# A minibinder for a Streptococcus NAD(P)-binding domain-containing protein

Target, an NAD(P)-binding domain-containing protein from Streptococcus: MKIKRLIFISSVGSLNEVTQPFSRIALAAFKKLNPGYIEMHQRLVKVIESSDFDYTIIRPGSLINADKIAYSITHRDEPFKGLFVSRKSVADFVVNIIKSPNSYIQENIGLAE

Starting binder: EEEEEEEEEKEKKLKEILKLVSKAGPSMNFNPEKESDEEMSKRLEKALDKYSNNPEKYLEKLEDDDEEEIKKLYKKFFGNLQKPIVILV

Predicted complex (target, then binder):
């Protein structure tokens, strides 16, 4: 086997997991202005989740640049928790998975505060 | 033989995934035996910044008669969404 782990960084909205009314309106506006963007994420999620790879999918919220590492975890079948996440937090989460390769195997994780 | 068929199917699936992601973002190979945690984190942080959505570009696509309320909601909640990144270890 050529690879031990596959980590896919996707985006909030790829699982129909946004349930708050104002967030749903904003997402609808995003989809109108960016046709195919969310669908591309959805297609990749489907292909990866149909595989036998030791994968982890991460769905970060709206990205910010901050020194703080802070987030809540949303599991695949939960409404998305939070709104923003720092790029440093996403990088930290990924590095932790690389260093603990049995963590979050075949899971799809939302990441925001 | 059965193991060989599973490996061929995995290779085909990996090529499909890499082809799809290449339309929008990078594929990155990480090796924790050759890279420190700090090196990996820095390299990924740069990629997350480079391949994030740019809200100013999307706002330029709106016509003058589009609702300002829609533009505000879009920018506030989803202006900086992540483009796909695949990381292989």
């Amino acid at each position: 086997m050529k690879i031990k782990r596959l980590i896919f960084i996707s985006s909030v909205g790829s699982l129909n997991e946004v349930t708050q009314p104002f967030s749903r309106i904003a997402l609808a506006a995003f989809k109108k202005l960016n046709p195919g963007y969310i669908e591309m994420h959805q297609r990749l999620v489907k292909v990866i989740e149909s595989s036998d790879f030791d994968y982890t999918i991460i769905r970060p919220g709206s990205l910010i640049n901050a020194d703080k590492i802070a987030y809540s975890i949303t599991h695949r079948d939960e409404p998305f928790k939070g709104l923003f996440v720092s790029r440093k937090s996403v990088a930290d989460f990924v590095v932790n998975i690389i260093k603990s390769p049995n963590s979050y195997i075949q899971e799809n994780i939302g990441l925001a505060e | 033989e059965e193991e060989e068929e599973e490996e061929e199917e995995k290779e085909k699936k990996l090529k499909e995934i890499l082809k799809l992601v290449s339309k929008a973002g990078p594929s990155m190979n990480f090796n924790p035996e050759k890279e420190s945690d700090e090196e990996m984190s820095k390299r990924l942080e740069k990629a997350l910044d480079k391949y994030s959505n740019n809200p100013e570009k999307y706002l330029e696509k709106l016509e003058d008669d589009d609702e300002e309320e829609i533009k505000k909601l879009y920018k506030k909640f989803f202006g900086n969404l992540q483009k796909p990144i695949v990381i292989l270890v």

All structures and binding changes here are computational predictions, unconfirmed by measurement.

## Helix 2 and the terminal strand

Per the model, Leu48→Lys in binder helix 2 probably lowers affinity sharply. The leucine rests against target Ile9, Arg87, Val90 and Ala91, whereas the lysine variant cannot be placed reliably. Burying a charge in this largely nonpolar patch, beside an arginine, is a likely cause.

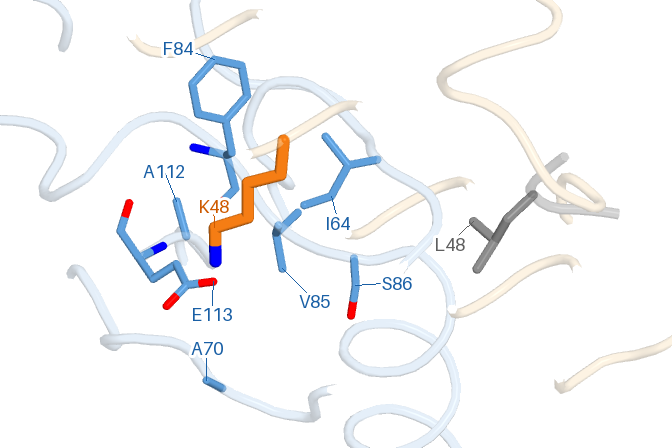
Leu48→Lys overlaid on the earlier pose, with the old side chain gray, the new one orange and target residues, including Ile64, Phe84 and Val85, blue. In every panel, a dashed line is a polar contact in that particular model; a bond that most other predictions lack is treated as absent in the text.

Honestly, the Glu45→Asp variant looks like a step backward in the prediction. The shorter helix 2 side chain forms a salt bridge with target Arg87 but leaves target Lys88, and binder Leu48 and Ser52 lose their hydrogen bonds to that arginine. The new ion pair may not repay those losses.

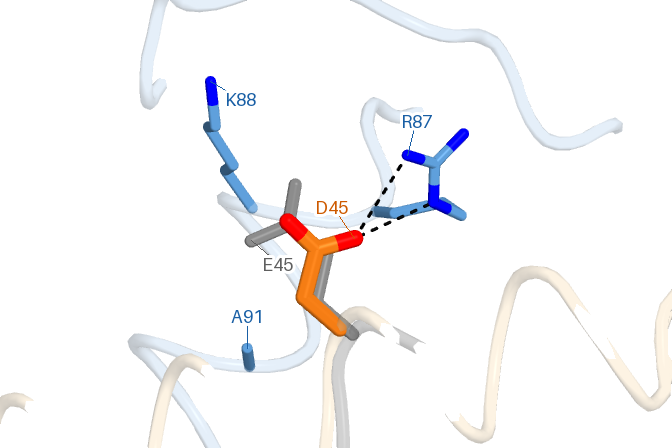
Glu45→Asp with target Arg87, Lys88 and Ala91.

When Leu48→Tyr is modeled, the complex is destabilized. Tyrosine reaches target Leu63 but gives up Ile9, Ala91 and the backbone hydrogen bond to Arg87. Its polar hydroxyl may suit this greasy site poorly.

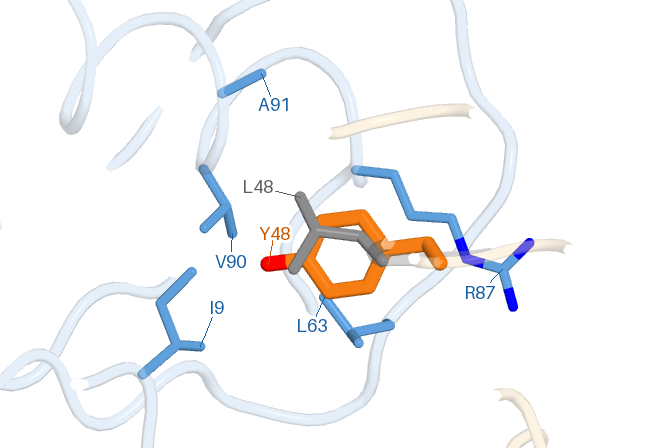
Leu48→Tyr with target Ile9, Leu63, Arg87, Val90 and Ala91.

Per the model, Val89→Asn, at the end of the binder's terminal strand, probably lowers affinity. Backbone pairing with target Lys4 and Arg5 survives, but packing against Arg5 and Ile98 disappears, suggesting that the strand needs nonpolar contact as well as hydrogen bonds.

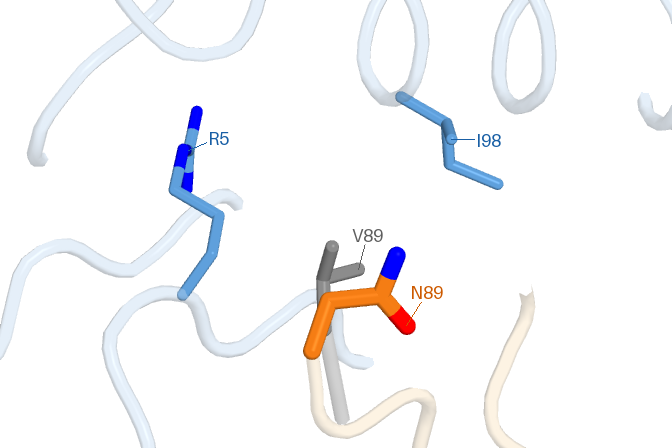
Val89→Asn with target Arg5 and Ile98.

The Leu48→Val variant looks like a step backward in predicted binding. Valine touches target Leu63 and Arg87 but loses Ile9, Val90 and Ala91. It is hydrophobic, yet apparently too short to fill the site.

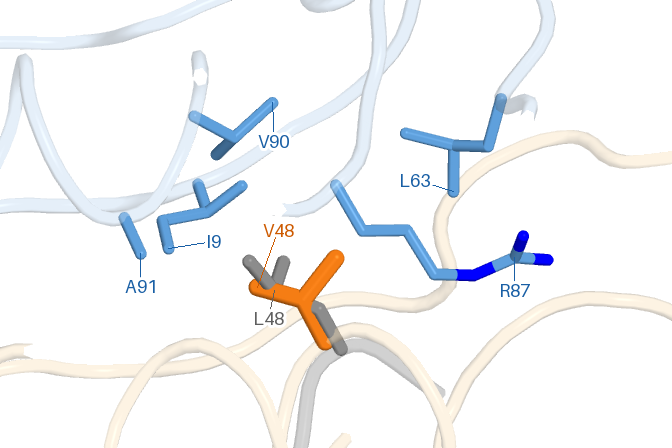
Leu48→Val with target Ile9, Leu63, Arg87, Val90 and Ala91.

## Helices 1 and 2 and the strands

When Lys10→Glu/Val21→Lys/Ser41→Pro is modeled, the complex is strongly destabilized, and no dependable binding arrangement emerges. In the parent sequence, helix 1 sets Lys10 against target Asp52 and Phe53, and Val21 against target Leu44. Charge repulsion, a buried lysine or a proline distorting helix 2 could each contribute.

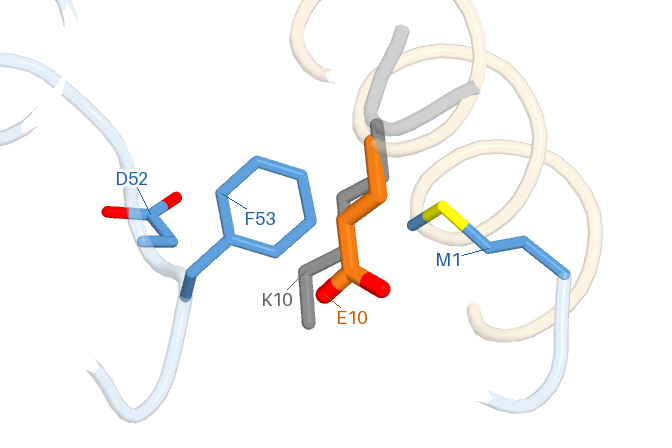
Lys10→Glu with target Met1, Asp52 and Phe53.

Per the model, Phe30→Ser/Leu44→Phe/Ile85→Val probably lowers affinity a great deal. In binder strand 1, Ser30 only grazes target Ile98, while Phe44 in helix 2 trades target Ile9 for Val95 and Ile98. Binder Val85 preserves the strand pairing, but nearby Ile87 loses its packing against target Ile7 and Ile9. No single substitution can be blamed.

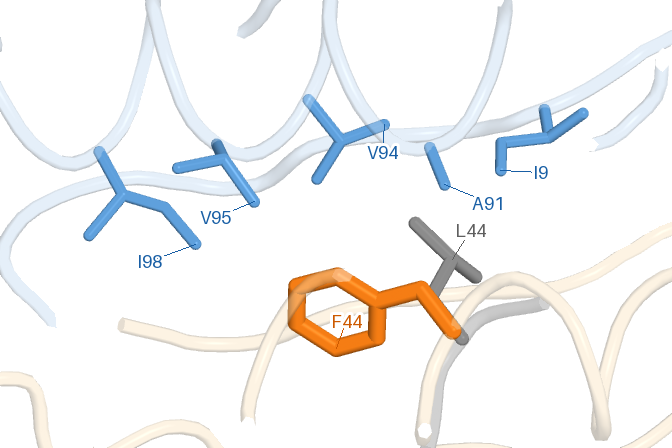
Leu44→Phe with target Ile9, Ala91, Val94, Val95 and Ile98.

Honestly, the Glu7→Asp variant looks like an improvement in the prediction. This helix 1 glutamate hardly meets target Lys2, whereas aspartate forms a salt bridge with it, perhaps because the shorter side chain positions the charge better. This variant becomes the parent sequence.

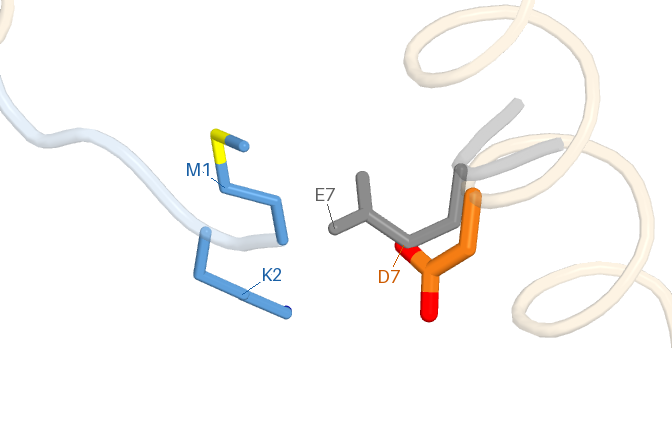
Glu7→Asp with target Met1 and Lys2.

## Helix 4, the following loop and helix 2

When Ser41→Arg/Phe77→Tyr/Asn80→Phe is modeled, the complex is stabilized. In helix 2, Arg41 replaces a marginal contact with a salt bridge to target Asp92 and packing against Val95. In helix 4, Tyr77 keeps target Phe22, Ala26 and Leu83 and gains a backbone hydrogen bond to Ser62. In the loop, Phe80 loses its own bond to that serine but holds target Leu63. The credit cannot be divided, and all three substitutions carry forward.

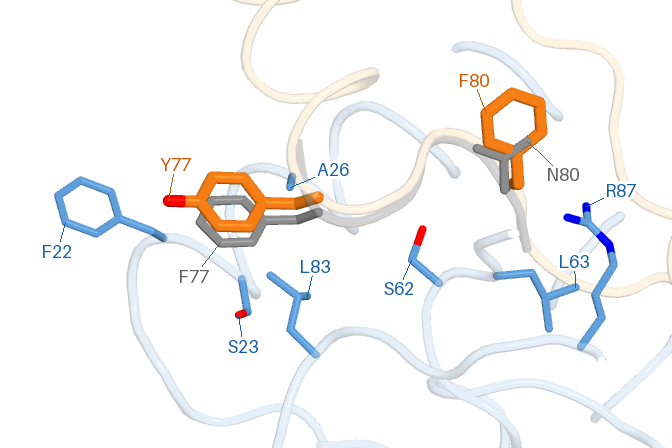
Phe77→Tyr/Asn80→Phe with target residues including Phe22, Ala26, Ser62, Leu63 and Leu83.

Per the model, Leu48→Trp/Gln82→Trp probably lowers affinity severely. Binder Trp48 gains target Leu63 but loses Ala91 and the backbone hydrogen bond to Arg87. In the loop, Trp82 loses backbone hydrogen bonds to target Tyr37 and His41, along with contact to Leu63. Either large ring, or both, may be too bulky.

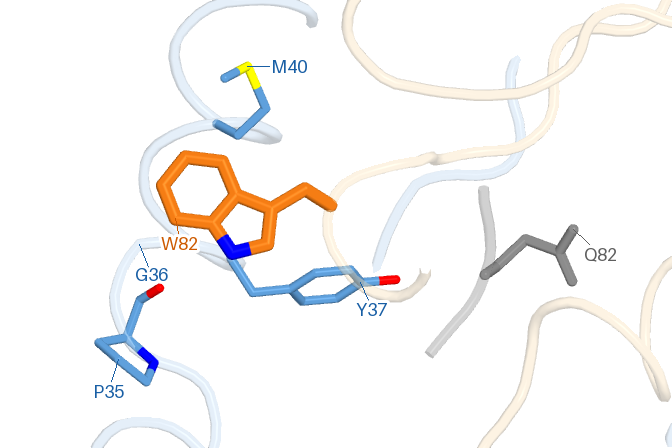
Gln82→Trp, with the earlier binder overlaid on the new pose, and target Pro35, Gly36, Tyr37 and Met40.

Honestly, the Arg41→Trp variant looks like a wash in the prediction. Tryptophan keeps contact with target Val95 without the salt bridge to Asp92, suggesting that this ion pair is dispensable. The parent sequence keeps Arg41.

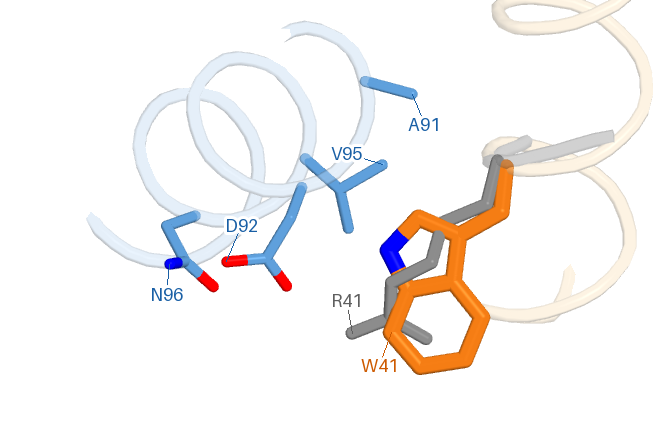
Arg41→Trp with target Ala91, Asp92, Val95 and Asn96.

When Phe78→Val/Gln82→Pro is modeled, the complex is stabilized. In helix 4, Val78 retains target Ala26 and Phe30 and adds a backbone hydrogen bond to Ser62, while giving up Val12, Ser23, Leu27 and Leu83. Binder Pro82 keeps the backbone bonds to target Tyr37 and His41 and extends its packing to Ser11 and Pro60. Proline may steady the loop, though neither substitution is tested alone. Both join the parent sequence.

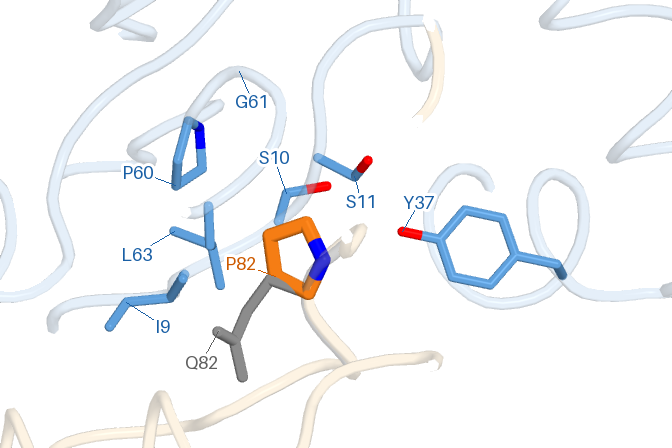
Gln82→Pro with target residues including Ser11, Tyr37, Pro60 and Leu63.

Per the model, Asp37→Asn/Glu45→Ile/Pro84→Lys probably lowers affinity greatly. In helix 2, Asn37 loses the salt bridge to target Lys99, while Ile45 adds target Arg87 and Ala91. Binder Lys84 keeps target Phe8, His41 and Leu44 and adds Met40, but brings charge and flexibility to a mostly nonpolar site. Helix 1 also loses contacts with target Ser50, Asp52 and Phe53. Any of these costs might outweigh the added packing.

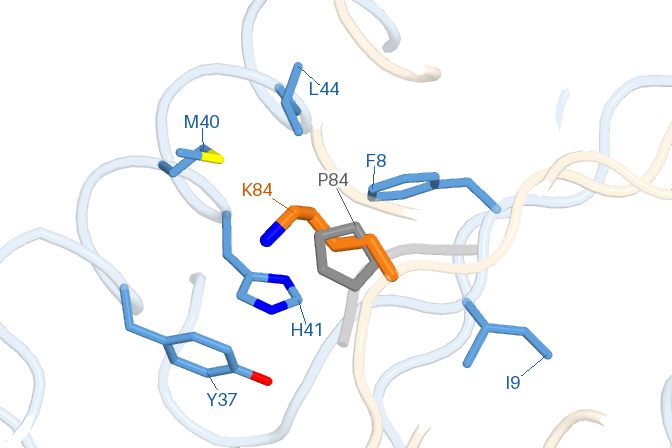
Pro84→Lys with target residues including Phe8, Met40, His41 and Leu44.

The Tyr74→Leu variant looks like an improvement in predicted binding. This helix 4 position stays against target Ala29 and Phe30 but releases Leu33, which binder Lys61 now touches and hydrogen-bonds. Binder Asn53 also gains a backbone hydrogen bond to target Tyr37. The smaller side chain may let its neighbors settle closer, and Leu74 carries forward.

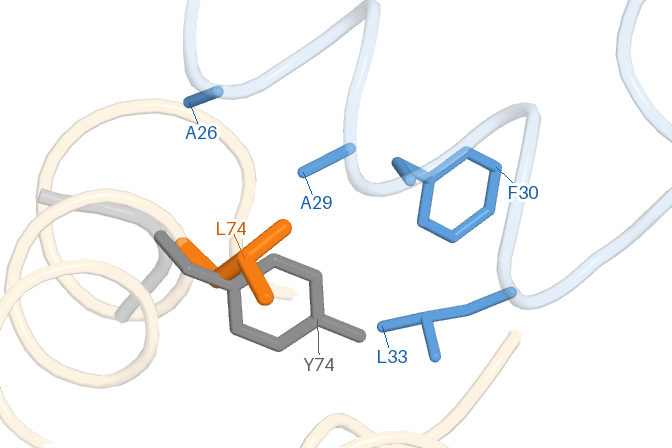
Tyr74→Leu with target Ala26, Ala29, Phe30 and Leu33.

## Helix 2 and its adjoining loop

When Arg41→Tyr/Asn53→Thr is modeled, the stability of the complex is essentially unaffected. Binder Tyr41 replaces the salt bridge and the contact with target Val95 by lying against Lys88, Ala91 and Asp92. In the loop, Thr53 keeps target Phe30 and Tyr37 but loses hydrogen bonds to Asn34 and Tyr37. Gains and losses may cancel, and neither substitution is kept.

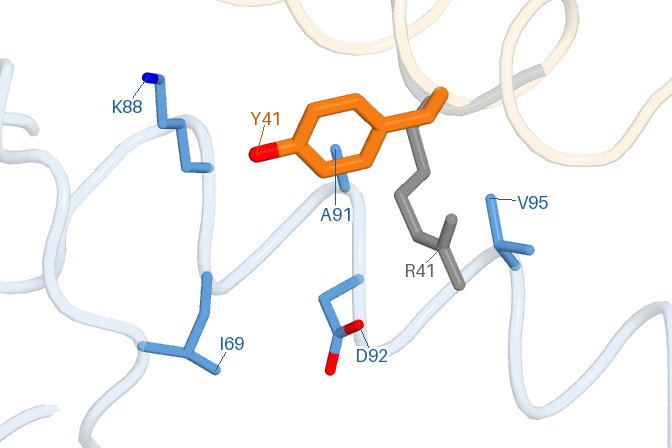
Arg41→Tyr with target residues including Lys88, Ala91, Asp92 and Val95.

Per the model, Leu48→Phe probably does not alter affinity much. Phenylalanine preserves leucine's contacts, including the backbone hydrogen bond to target Arg87, and adds Ala91. A ring can apparently fit, which points to the hydroxyl as tyrosine's problem, although that variant had a different parent sequence. Leu48 stays.

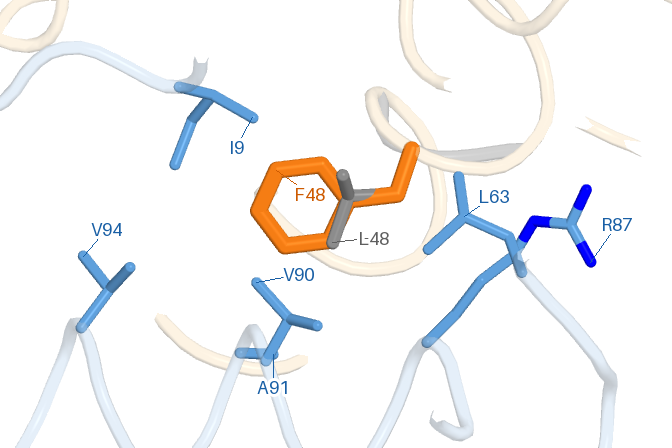
Leu48→Phe with target residues including Ile9, Arg87, Val90 and Ala91.

Honestly, the Leu44→Tyr variant looks like a step backward in the prediction. Both side chains meet target Ala91 and Val94, so the local contacts do not explain the result. Farther away, binder Asn53 loses its hydrogen bonds to target Asn34 and Tyr37, possibly because the larger ring shifts the binder. Leu44 stays.

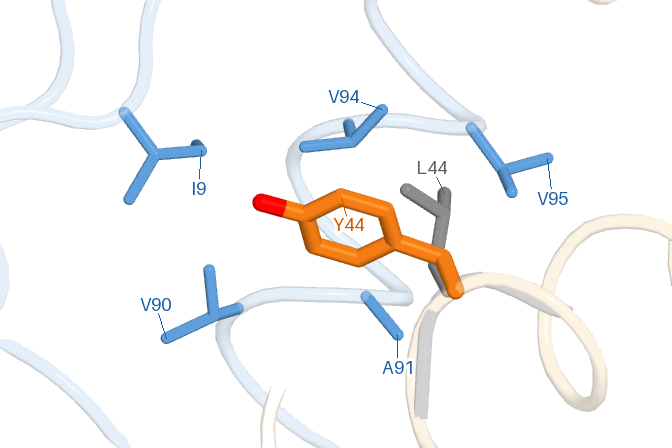
Leu44→Tyr with target Ile9, Val90, Ala91, Val94 and Val95.

## The whole interface

The best design carries Glu7→Asp/Ser41→Arg/Tyr74→Leu/Phe77→Tyr/Phe78→Val/Asn80→Phe/Gln82→Pro. It is predicted to bind far better than the starting binder, with a confidently modeled interface.

Final binder: EEEEEEDEEKEKKLKEILKLVSKAGPSMNFNPEKESDEEMRKRLEKALDKYSNNPEKYLEKLEDDDEEEIKKLLKKYVGFLPKPIVILV

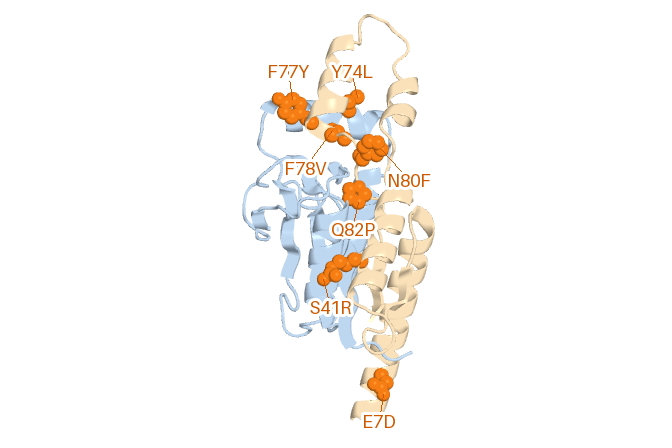
The final complex, with the target pale blue, the binder pale orange and side chains that differ from the start as orange spheres.

The predictions favor a binder whose terminal strand pairs with target Lys4, Arg5, Ile7 and Ile9 while presenting nonpolar side chains, notably Val89. On binder helix 2, they favor leucine at 44 and leucine or phenylalanine at 48, covering the patch around target Val90, Ala91 and Val94. Position 41 accepts arginine or a large aromatic. Helix 1 lays Leu14, Ile17 and Val21 across target Ile3, Leu44, Val47 and Phe53. Aspartate is preferred to glutamate at binder position 7, although its salt bridge is absent from the final model.

On binder helix 4, the predictions favor leucine over tyrosine at 74, against target Ala29 and Phe30. Binder Tyr77, Val78, Phe80 and Pro82 are supported only in combinations, which preserve the loop's backbone bonds to target Tyr37, His41 and Leu63.

They disfavor charged, hydroxyl-bearing or short side chains at binder position 48, tyrosine at 44, aspartate at 45 and asparagine at 89. Combined variants also cast suspicion on tryptophan at 48 or 82, phenylalanine at 44, proline within helix 2 and new charges facing the target's nonpolar surfaces.